# Reshaping a nanobody against a SUKH-3 domain protein

The starting design was a 118-residue nanobody, modelled against the strands and loops of a SUKH-3 domain-containing protein from Hymenobacter.

Target: MQEIPNSALGCRFSPLTEDCLRKAGWHAGRKVLTLKYRAYLSFYERYSWFPEVAAFLGEFGDLTIKFKQDEGGSDTLNTHACDASAGVDVSWIQEDYARRIGHSQFCVIGTAFSNHLLLFMDGAGRVYGGFDDYLCYIAEDGTKAIERICTNQPVQEIS

Starting nanobody: QVQLVQSGGGLVQAGGSLRLSCAASVRLSNVLNMGWYRQAPGKQRELVADINRNGRPYYADSGKGRFTISRDNAKNTVYLQMNRLKPEDTAVYYCHALVHNPSLRLAWGQGTQVTVSS

This is the structural model for those sequences.
């Protein structure tokens, strides 16, 4: 029987990103209850609810992840998804962003850059960022999104 | 590398005015949002005002009606005109910019002290 090796922890994240996650309270195998997220995000805020969002928030939810930027400053990636959702009007964002992406199946998962950039995920696990009329594609899943944000990687703007 | 250079702080009597400036080392077309936070001793940093790339301003309640934010794309600079200053406006003011090109990042200025005497 072949078990997943304990060293699988390092495969998803660079050492720099893993350090940021662990300082925020993450560890491999972390699980938090997702019922509160589903109740607030799906029932109250009326987002679509997906297995991909549940898996992401179940491992990474309710973290304030500090990461360094070039020039010596630091910033945050915040996965308090309910707080993130409470700060935006779901309906207008889903209308404009949904039209530009080409579908309306999203759920908010957090914010980045001192809560300036809204982060949201679709049913395929793809992660997008939004700020006013700015919309971008960040990554194909939540793990890659964390890595790209924490290491200041470029993202693709969606017109 | 994005650098924000602040100027314009200082000491002023209550009821007076100050204009803060923040010059970016990048074109403002690469800046999604730019403005100021402030932090008084023993308090958390709070947003004061910002302006997005389309020129739409936002003002926190603390300065609404007294403060005006504007941008000058030719000089890569934003300005915060602060009128009818009160002692409670005393704080260190930090310019910030959310830059999207070549990568998403939030840049901060060095901070400038604003002191309003009664």
């Amino acid at each position: 029987m072949q078990e997943i090796p304990n060293s699988a922890l390092g495969c998803r994240f660079s050492p720099l990103t893993e350090d940021c996650l662990r300082k925020a309270g993450w560890h491999a195998g972390r699980k938090v209850l997702t019922l509160k997220y589903r109740a607030y995000l799906s029932f109250y805020e009326r987002y679509s609810w997906f297995p991909e969002v549940a898996a992401f928030l179940g491992e990474f939810g309710d973290l304030t992840i500090k990461f360094k930027q070039d020039e010596g400053g630091s910033d945050t990636l915040n996965t308090h998804a309910c707080d993130a959702s409470a700060g935006v009007d779901v309906s207008w964002i889903q209308e404009d962003y949904a039209r530009r992406i080409g579908h309306s199946q999203f759920c908010v998962i957090g914010t980045a850059f001192s809560n300036h950039l809204l982060l949201f995920m679709d049913g395929a696990g793809r992660v997008y960022g939004g700020f006013d009329d700015y919309l971008c594609y960040i990554a194909e899943d939540g793990t890659k999104a964390i890595e790209r944000i924490c290491t200041n990687q470029p993202v693709q703007e969606i017109s | 590398q994005v650098q924000l250079v602040q100027s314009g702080g200082g000491l002023v009597q209550a009821g007076g005015s100050l204009r803060l400036s923040c010059a970016a080392s990048v074109r403002l077309s690469n800046v999604l949002n730019m403005g100021w936070y402030r932090q008084a001793p023993g308090k958390q940093r709070e947003l004061v005002a910002d302006i997005n790339r389309n020129g739409r301003p936002y003002y926190a309640d603390s300065g609404k009606g007294r403060f005006t934010i504007s941008r000058d794309n030719a000089k890569n600079t934003v300005y915060l005109q602060m009128n009818r200053l009160k002692p409670e406006d005393t704080a260190v003011y930090y310019c910030h910019a959310l830059v999207h090109n070549p990568s998403l990042r939030l840049a901060w200025g060095q901070g400038t002290q604003v002191t309003v005497s009664s």

The nanobody's CDR3 lay across the target's Phe113, His116 and Tyr134, while CDR1 touched Phe131 and Tyr134. CDR2 faced an acidic patch formed by the target's Asp132, Asp133 and Glu157. Residues are numbered sequentially along each chain, without an antibody numbering scheme.

All structures and outcomes here come from computation, and none is a measurement. Each step tested a nanobody mutation on the working design, meaning the best one up to that point.

## 1. Arg53Gln

Arg53, in CDR2, formed salt bridges with the target's Asp133 and Glu157 and rested against Tyr134. With glutamine there, the design ranked worse. No reliable binding pose emerged, but losing a positive charge beside these carboxylates is a plausible cause.

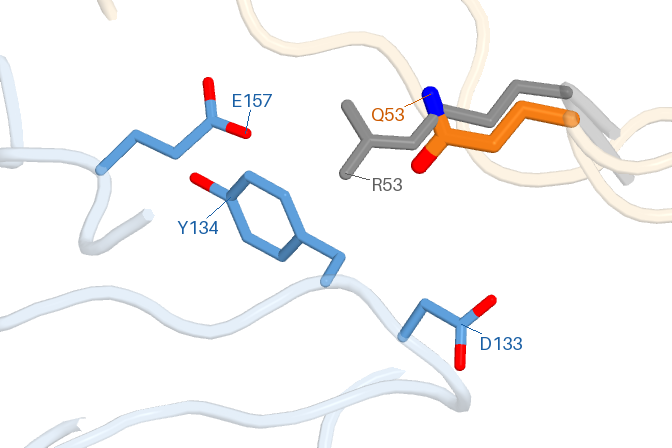
Arg53Gln near the target's Asp133, Tyr134 and Glu157, with the old side chain gray, the new one orange and target residues blue. Here and below, any dashes link polar atoms that lie close in one sampled model; the discussion ignores those that don't recur across predictions.

## 2. Arg105Gln

In CDR3, Arg105 was paired with the target's Asp70 through a salt bridge. The predicted effect of glutamine was positive, and the mutation entered the working design. Gln105 hydrogen-bonded to the target's Glu71 instead. A shorter, neutral side chain may fit this edge more easily, even at the price of a charge pair.

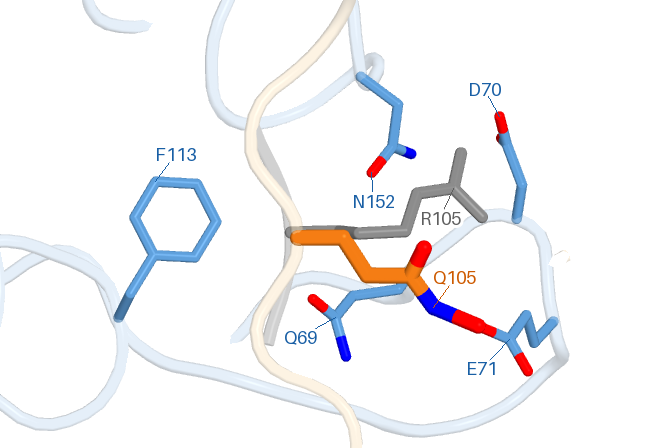
Arg105Gln with the target's Gln69, Asp70, Glu71, Phe113 and Asn152.

## 3. Arg53Trp

Tryptophan was next to replace Arg53, the partner of the target's Asp133, Glu157 and Tyr134. This design ranked far worse, and its placement on the target was uncertain. Like glutamine, tryptophan lacks the charge that the acidic patch seems to need, and its rigid bulk may have added to the cost.

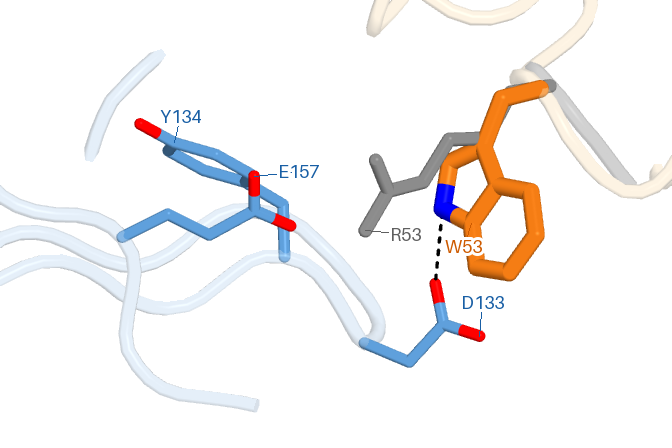
Arg53Trp with the target's Asp133, Tyr134 and Glu157.

## 4. Ser103Asp

Ser103, in CDR3, only grazed the target loop running from Asn152 to Val155. The modelled interaction got weaker with aspartate. The new carboxylate sat near the target's Asp70, so repulsion between like charges is the likely reason.

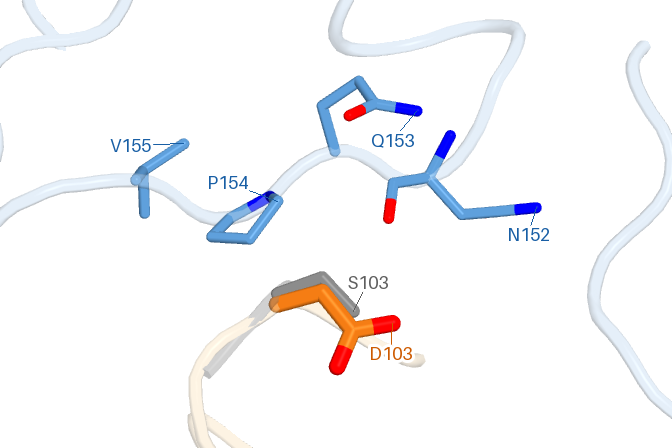
Ser103Asp with the target's Asn152, Gln153, Pro154 and Val155.

## 5. Leu32Tyr

Leu32 gave CDR1 a nonpolar contact with the target's Tyr134. The tyrosine variant was expected to be a much weaker binder. With no trustworthy pose to inspect, the cause is open, though the larger ring may not have fitted.

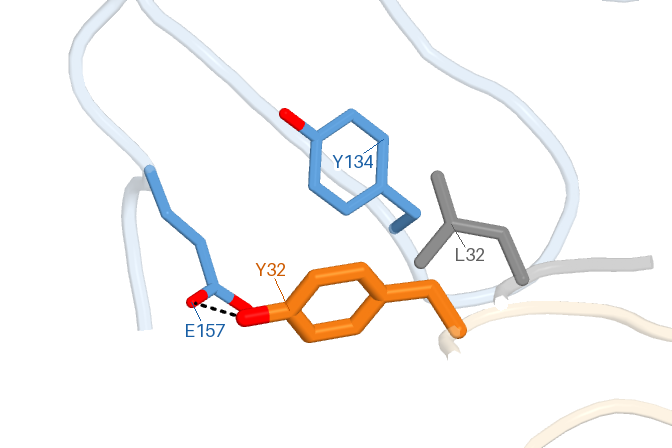
Leu32Tyr with the target's Tyr134 and Glu157.

## 6. Leu106Val

Leu106, in CDR3, leaned on the target's Asp75, Phe113 and His116 and made a backbone hydrogen bond to Gln69. Valine made the modelled interaction much stronger and was carried forward alongside Gln105.

Val106 kept everything except the His116 contact, so the contacts alone do not explain the gain. Valine favors an extended backbone, which might help present the hydrogen bond to the target's strand.

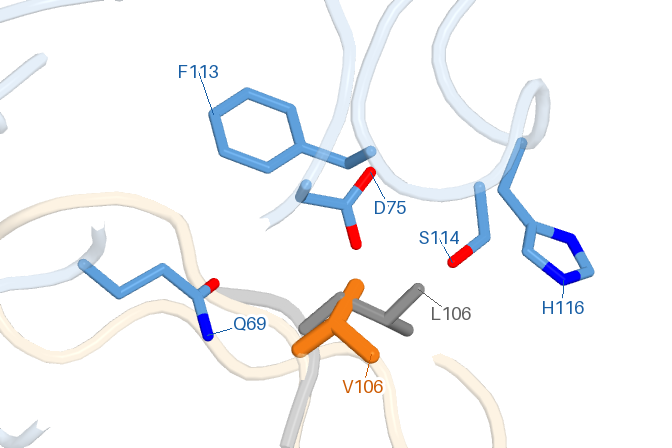
Leu106Val with the target's Gln69, Asp75, Phe113, Ser114 and His116.

## 7. Leu104Trp

In the working design, CDR3's Leu104 nestled among the target's Phe113, Leu117, Tyr134 and Val155. The predicted effect of tryptophan was strongly negative.

Trp104 gained a backbone hydrogen bond to the target's Asn152 but lost touch with Val155, and the nanobody's Val106 lost its bond to Gln69. The large ring probably pushed the loop out of position.

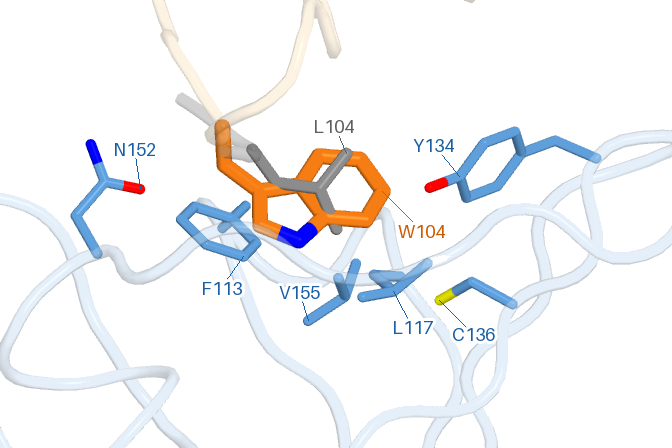
Leu104Trp with the target's Phe113, Leu117, Tyr134, Cys136, Asn152 and Val155.

## 8. Val106Phe

Val106 touched the target's Asp75 and Phe113, with its backbone bonded to Gln69. Phenylalanine left the ranking about the same, and valine stayed.

Phe106 kept those contacts and reached the target's Ser114 and His116. Elsewhere, the nanobody's Tyr37 gained packing against His116 while His96 lost it, and Leu104 drew away from the target's Leu117. These shifts may have cancelled out. They also suggest that small size alone was not valine's advantage over leucine.

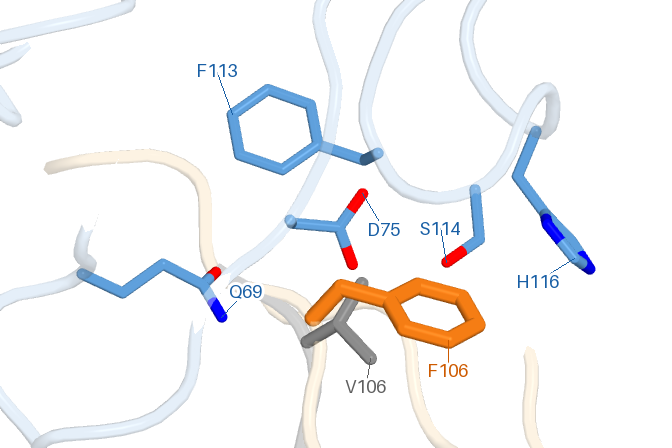
Val106Phe with the target's Gln69, Asp75, Phe113, Ser114 and His116.

## 9. Asn54Tyr

Asn54, in CDR2, hydrogen-bonded to the target's Asp133. Tyrosine was expected to reduce affinity sharply. Yet Tyr54 still hydrogen-bonded to Asp133 and also packed against it, so the contacts offer no clear explanation. Asparagine often suits tight turns, and the loop may have been less comfortable without it.

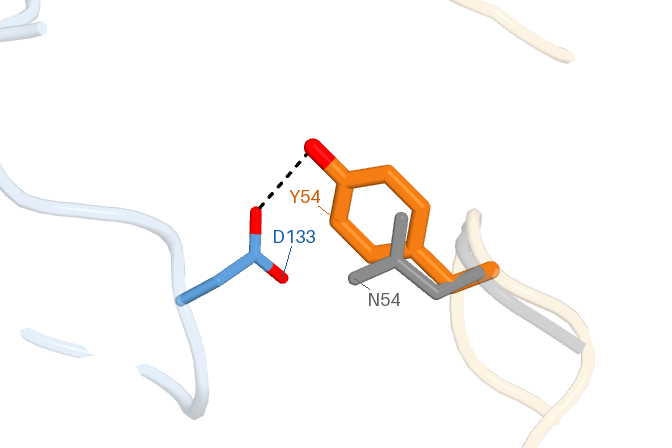
Asn54Tyr with the target's Asp133.

## 10. Leu104Met

Methionine took the place of Leu104 among the target's Phe113, Leu117, Tyr134 and Val155. The design ranked worse. Met104 kept the other contacts but missed Val155, suggesting that a flexible, unbranched chain fills this space less well than leucine.

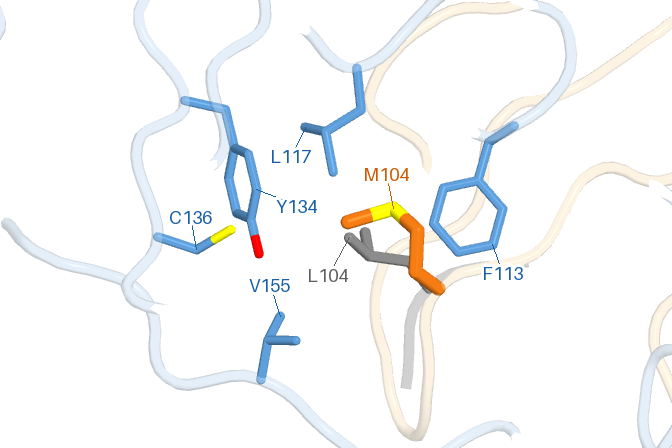
Leu104Met with the target's Phe113, Leu117, Tyr134, Cys136 and Val155.

## 11. Asn52Tyr

CDR2's Asn52 made a hydrogen bond to the target's Asp132. With tyrosine, the modelled interaction became much weaker.

Tyr52 packed against the target's Phe131 and Asp132 without that bond, and its neighbors rearranged. The nanobody's Asn54 switched from Asp133 to Asp132, Arg56 formed a salt bridge with Asp132, and Leu32 reached Phe131. Despite the added contacts, making room for the ring may have strained CDR2.

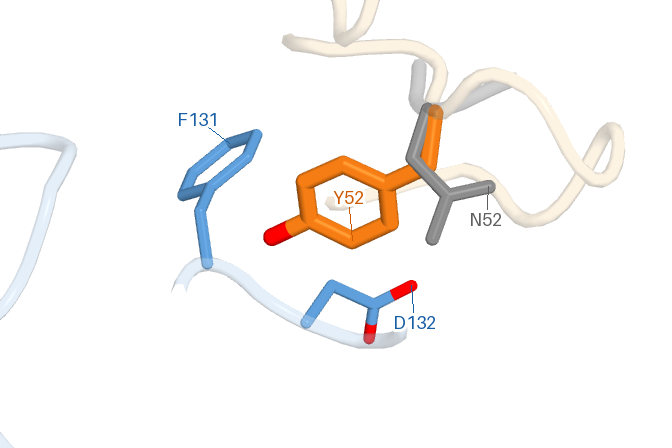
Asn52Tyr with the target's Phe131 and Asp132.

## 12. Asn33Lys

Asn33, in CDR1, rested against the target's Phe131. Lysine was expected to enhance affinity, and it joined Gln105 and Val106 in the working design.

Lys33 kept the Phe131 contact and extended to the target's His116, adding packing and a hydrogen bond. The nanobody's Leu32 also reached Phe131, although Arg53 lost contact with the target's Tyr134 and Leu104 with Leu117. Lysine's long carbon chain and polar tip probably let it serve both Phe131 and His116.

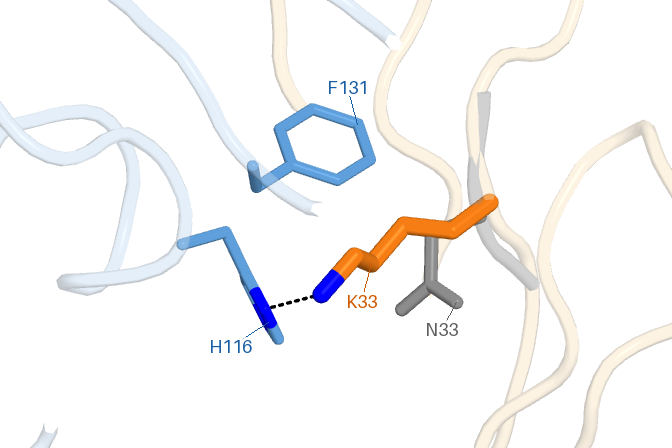
Asn33Lys with the target's His116 and Phe131.

## 13. Leu104Tyr

Leu104, now touching the target's Phe113, Tyr134 and Val155, was changed to tyrosine. The result ranked far worse, and no dependable pose was found. Taken with tryptophan, this suggests that the site accommodates large aromatic rings poorly.

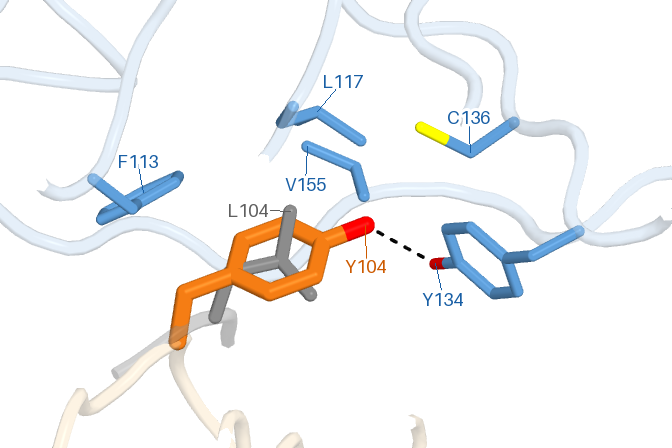
Leu104Tyr with the target's Phe113, Leu117, Tyr134, Cys136 and Val155.

## 14. Asn52Leu

Leucine replaced Asn52, the hydrogen-bond partner of the target's Asp132. Predicted binding was essentially unchanged, so asparagine remained.

Leu52 packed against the target's Phe131 and Asp132. The nanobody's Asn54 took over the Asp132 hydrogen bond and leaned on Asp133, while Arg56 touched Asp132. Against that, Arg53 lost its salt bridge to the target's Asp133, and Leu104 lost Tyr134. Asparagine's hydrogen bond thus appears replaceable, making bulk a likelier explanation for the tyrosine result.

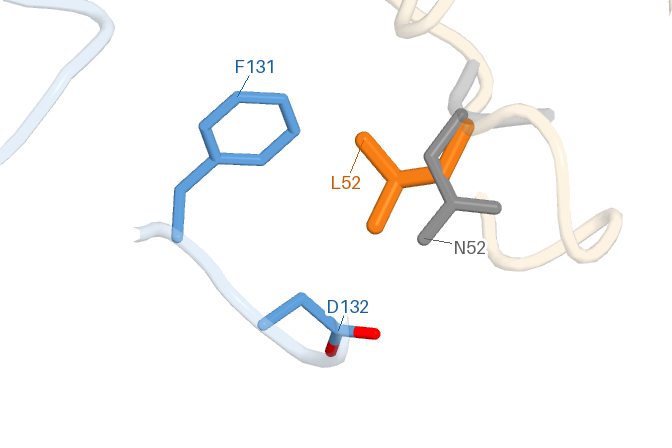
Asn52Leu with the target's Phe131 and Asp132.

## 15. Leu104Val

This mutation shortened Leu104, which spanned the target's Phe113, Tyr134 and Val155, to valine. The variant was expected to be a weaker binder, and leucine was retained. Val104 touched only Phe113, apparently too short to reach across the site.

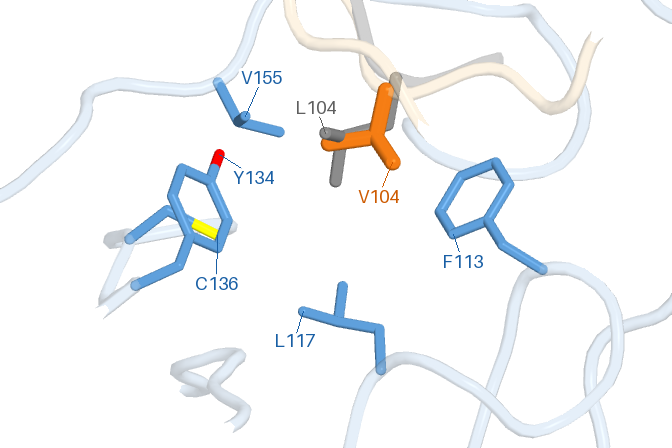
Leu104Val with the target's Phe113, Leu117, Tyr134, Cys136 and Val155.

## What the predictions favor

The best design overall was Asn33Lys/Arg105Gln/Leu106Val. It ranked far better than the start, and its interface was predicted with confidence.

Final nanobody: QVQLVQSGGGLVQAGGSLRLSCAASVRLSNVLKMGWYRQAPGKQRELVADINRNGRPYYADSGKGRFTISRDNAKNTVYLQMNRLKPEDTAVYYCHALVHNPSLQVAWGQGTQVTVSS

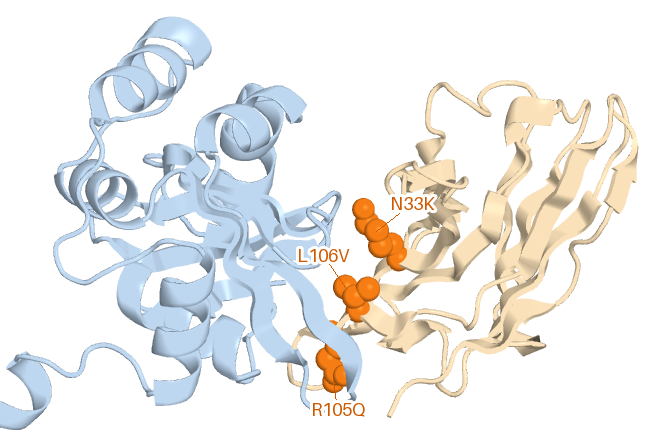
The final complex, with the target pale blue, the nanobody pale orange and the side chains that differ from the start as orange spheres.

On the target's hydrophobic surface, the predictions favored a close fit. Leucine at nanobody position 104 bridged the target's Phe113, Tyr134 and Val155, and outranked shorter, unbranched and aromatic replacements. The nanobody's Leu32, Leu98 and His100 covered more of this surface, though only Leu32 among them was varied. At position 33, a long side chain with a polar tip linked the target's Phe131 and His116.

At the acidic patch, the models preferred arginine at nanobody position 53, facing the target's Asp133 and Glu157, flanked by asparagine at 54 and a modestly sized residue at 52. Near the target's Glu71, neutral glutamine beat arginine at position 105. Valine or phenylalanine suited position 106, with the backbone bonded to the target's Gln69.

The predictions argue against removing the charge at nanobody position 53, placing an acid at 103 near the target's Asp70, or introducing large aromatic side chains at 32, 52, 53, 54 or 104.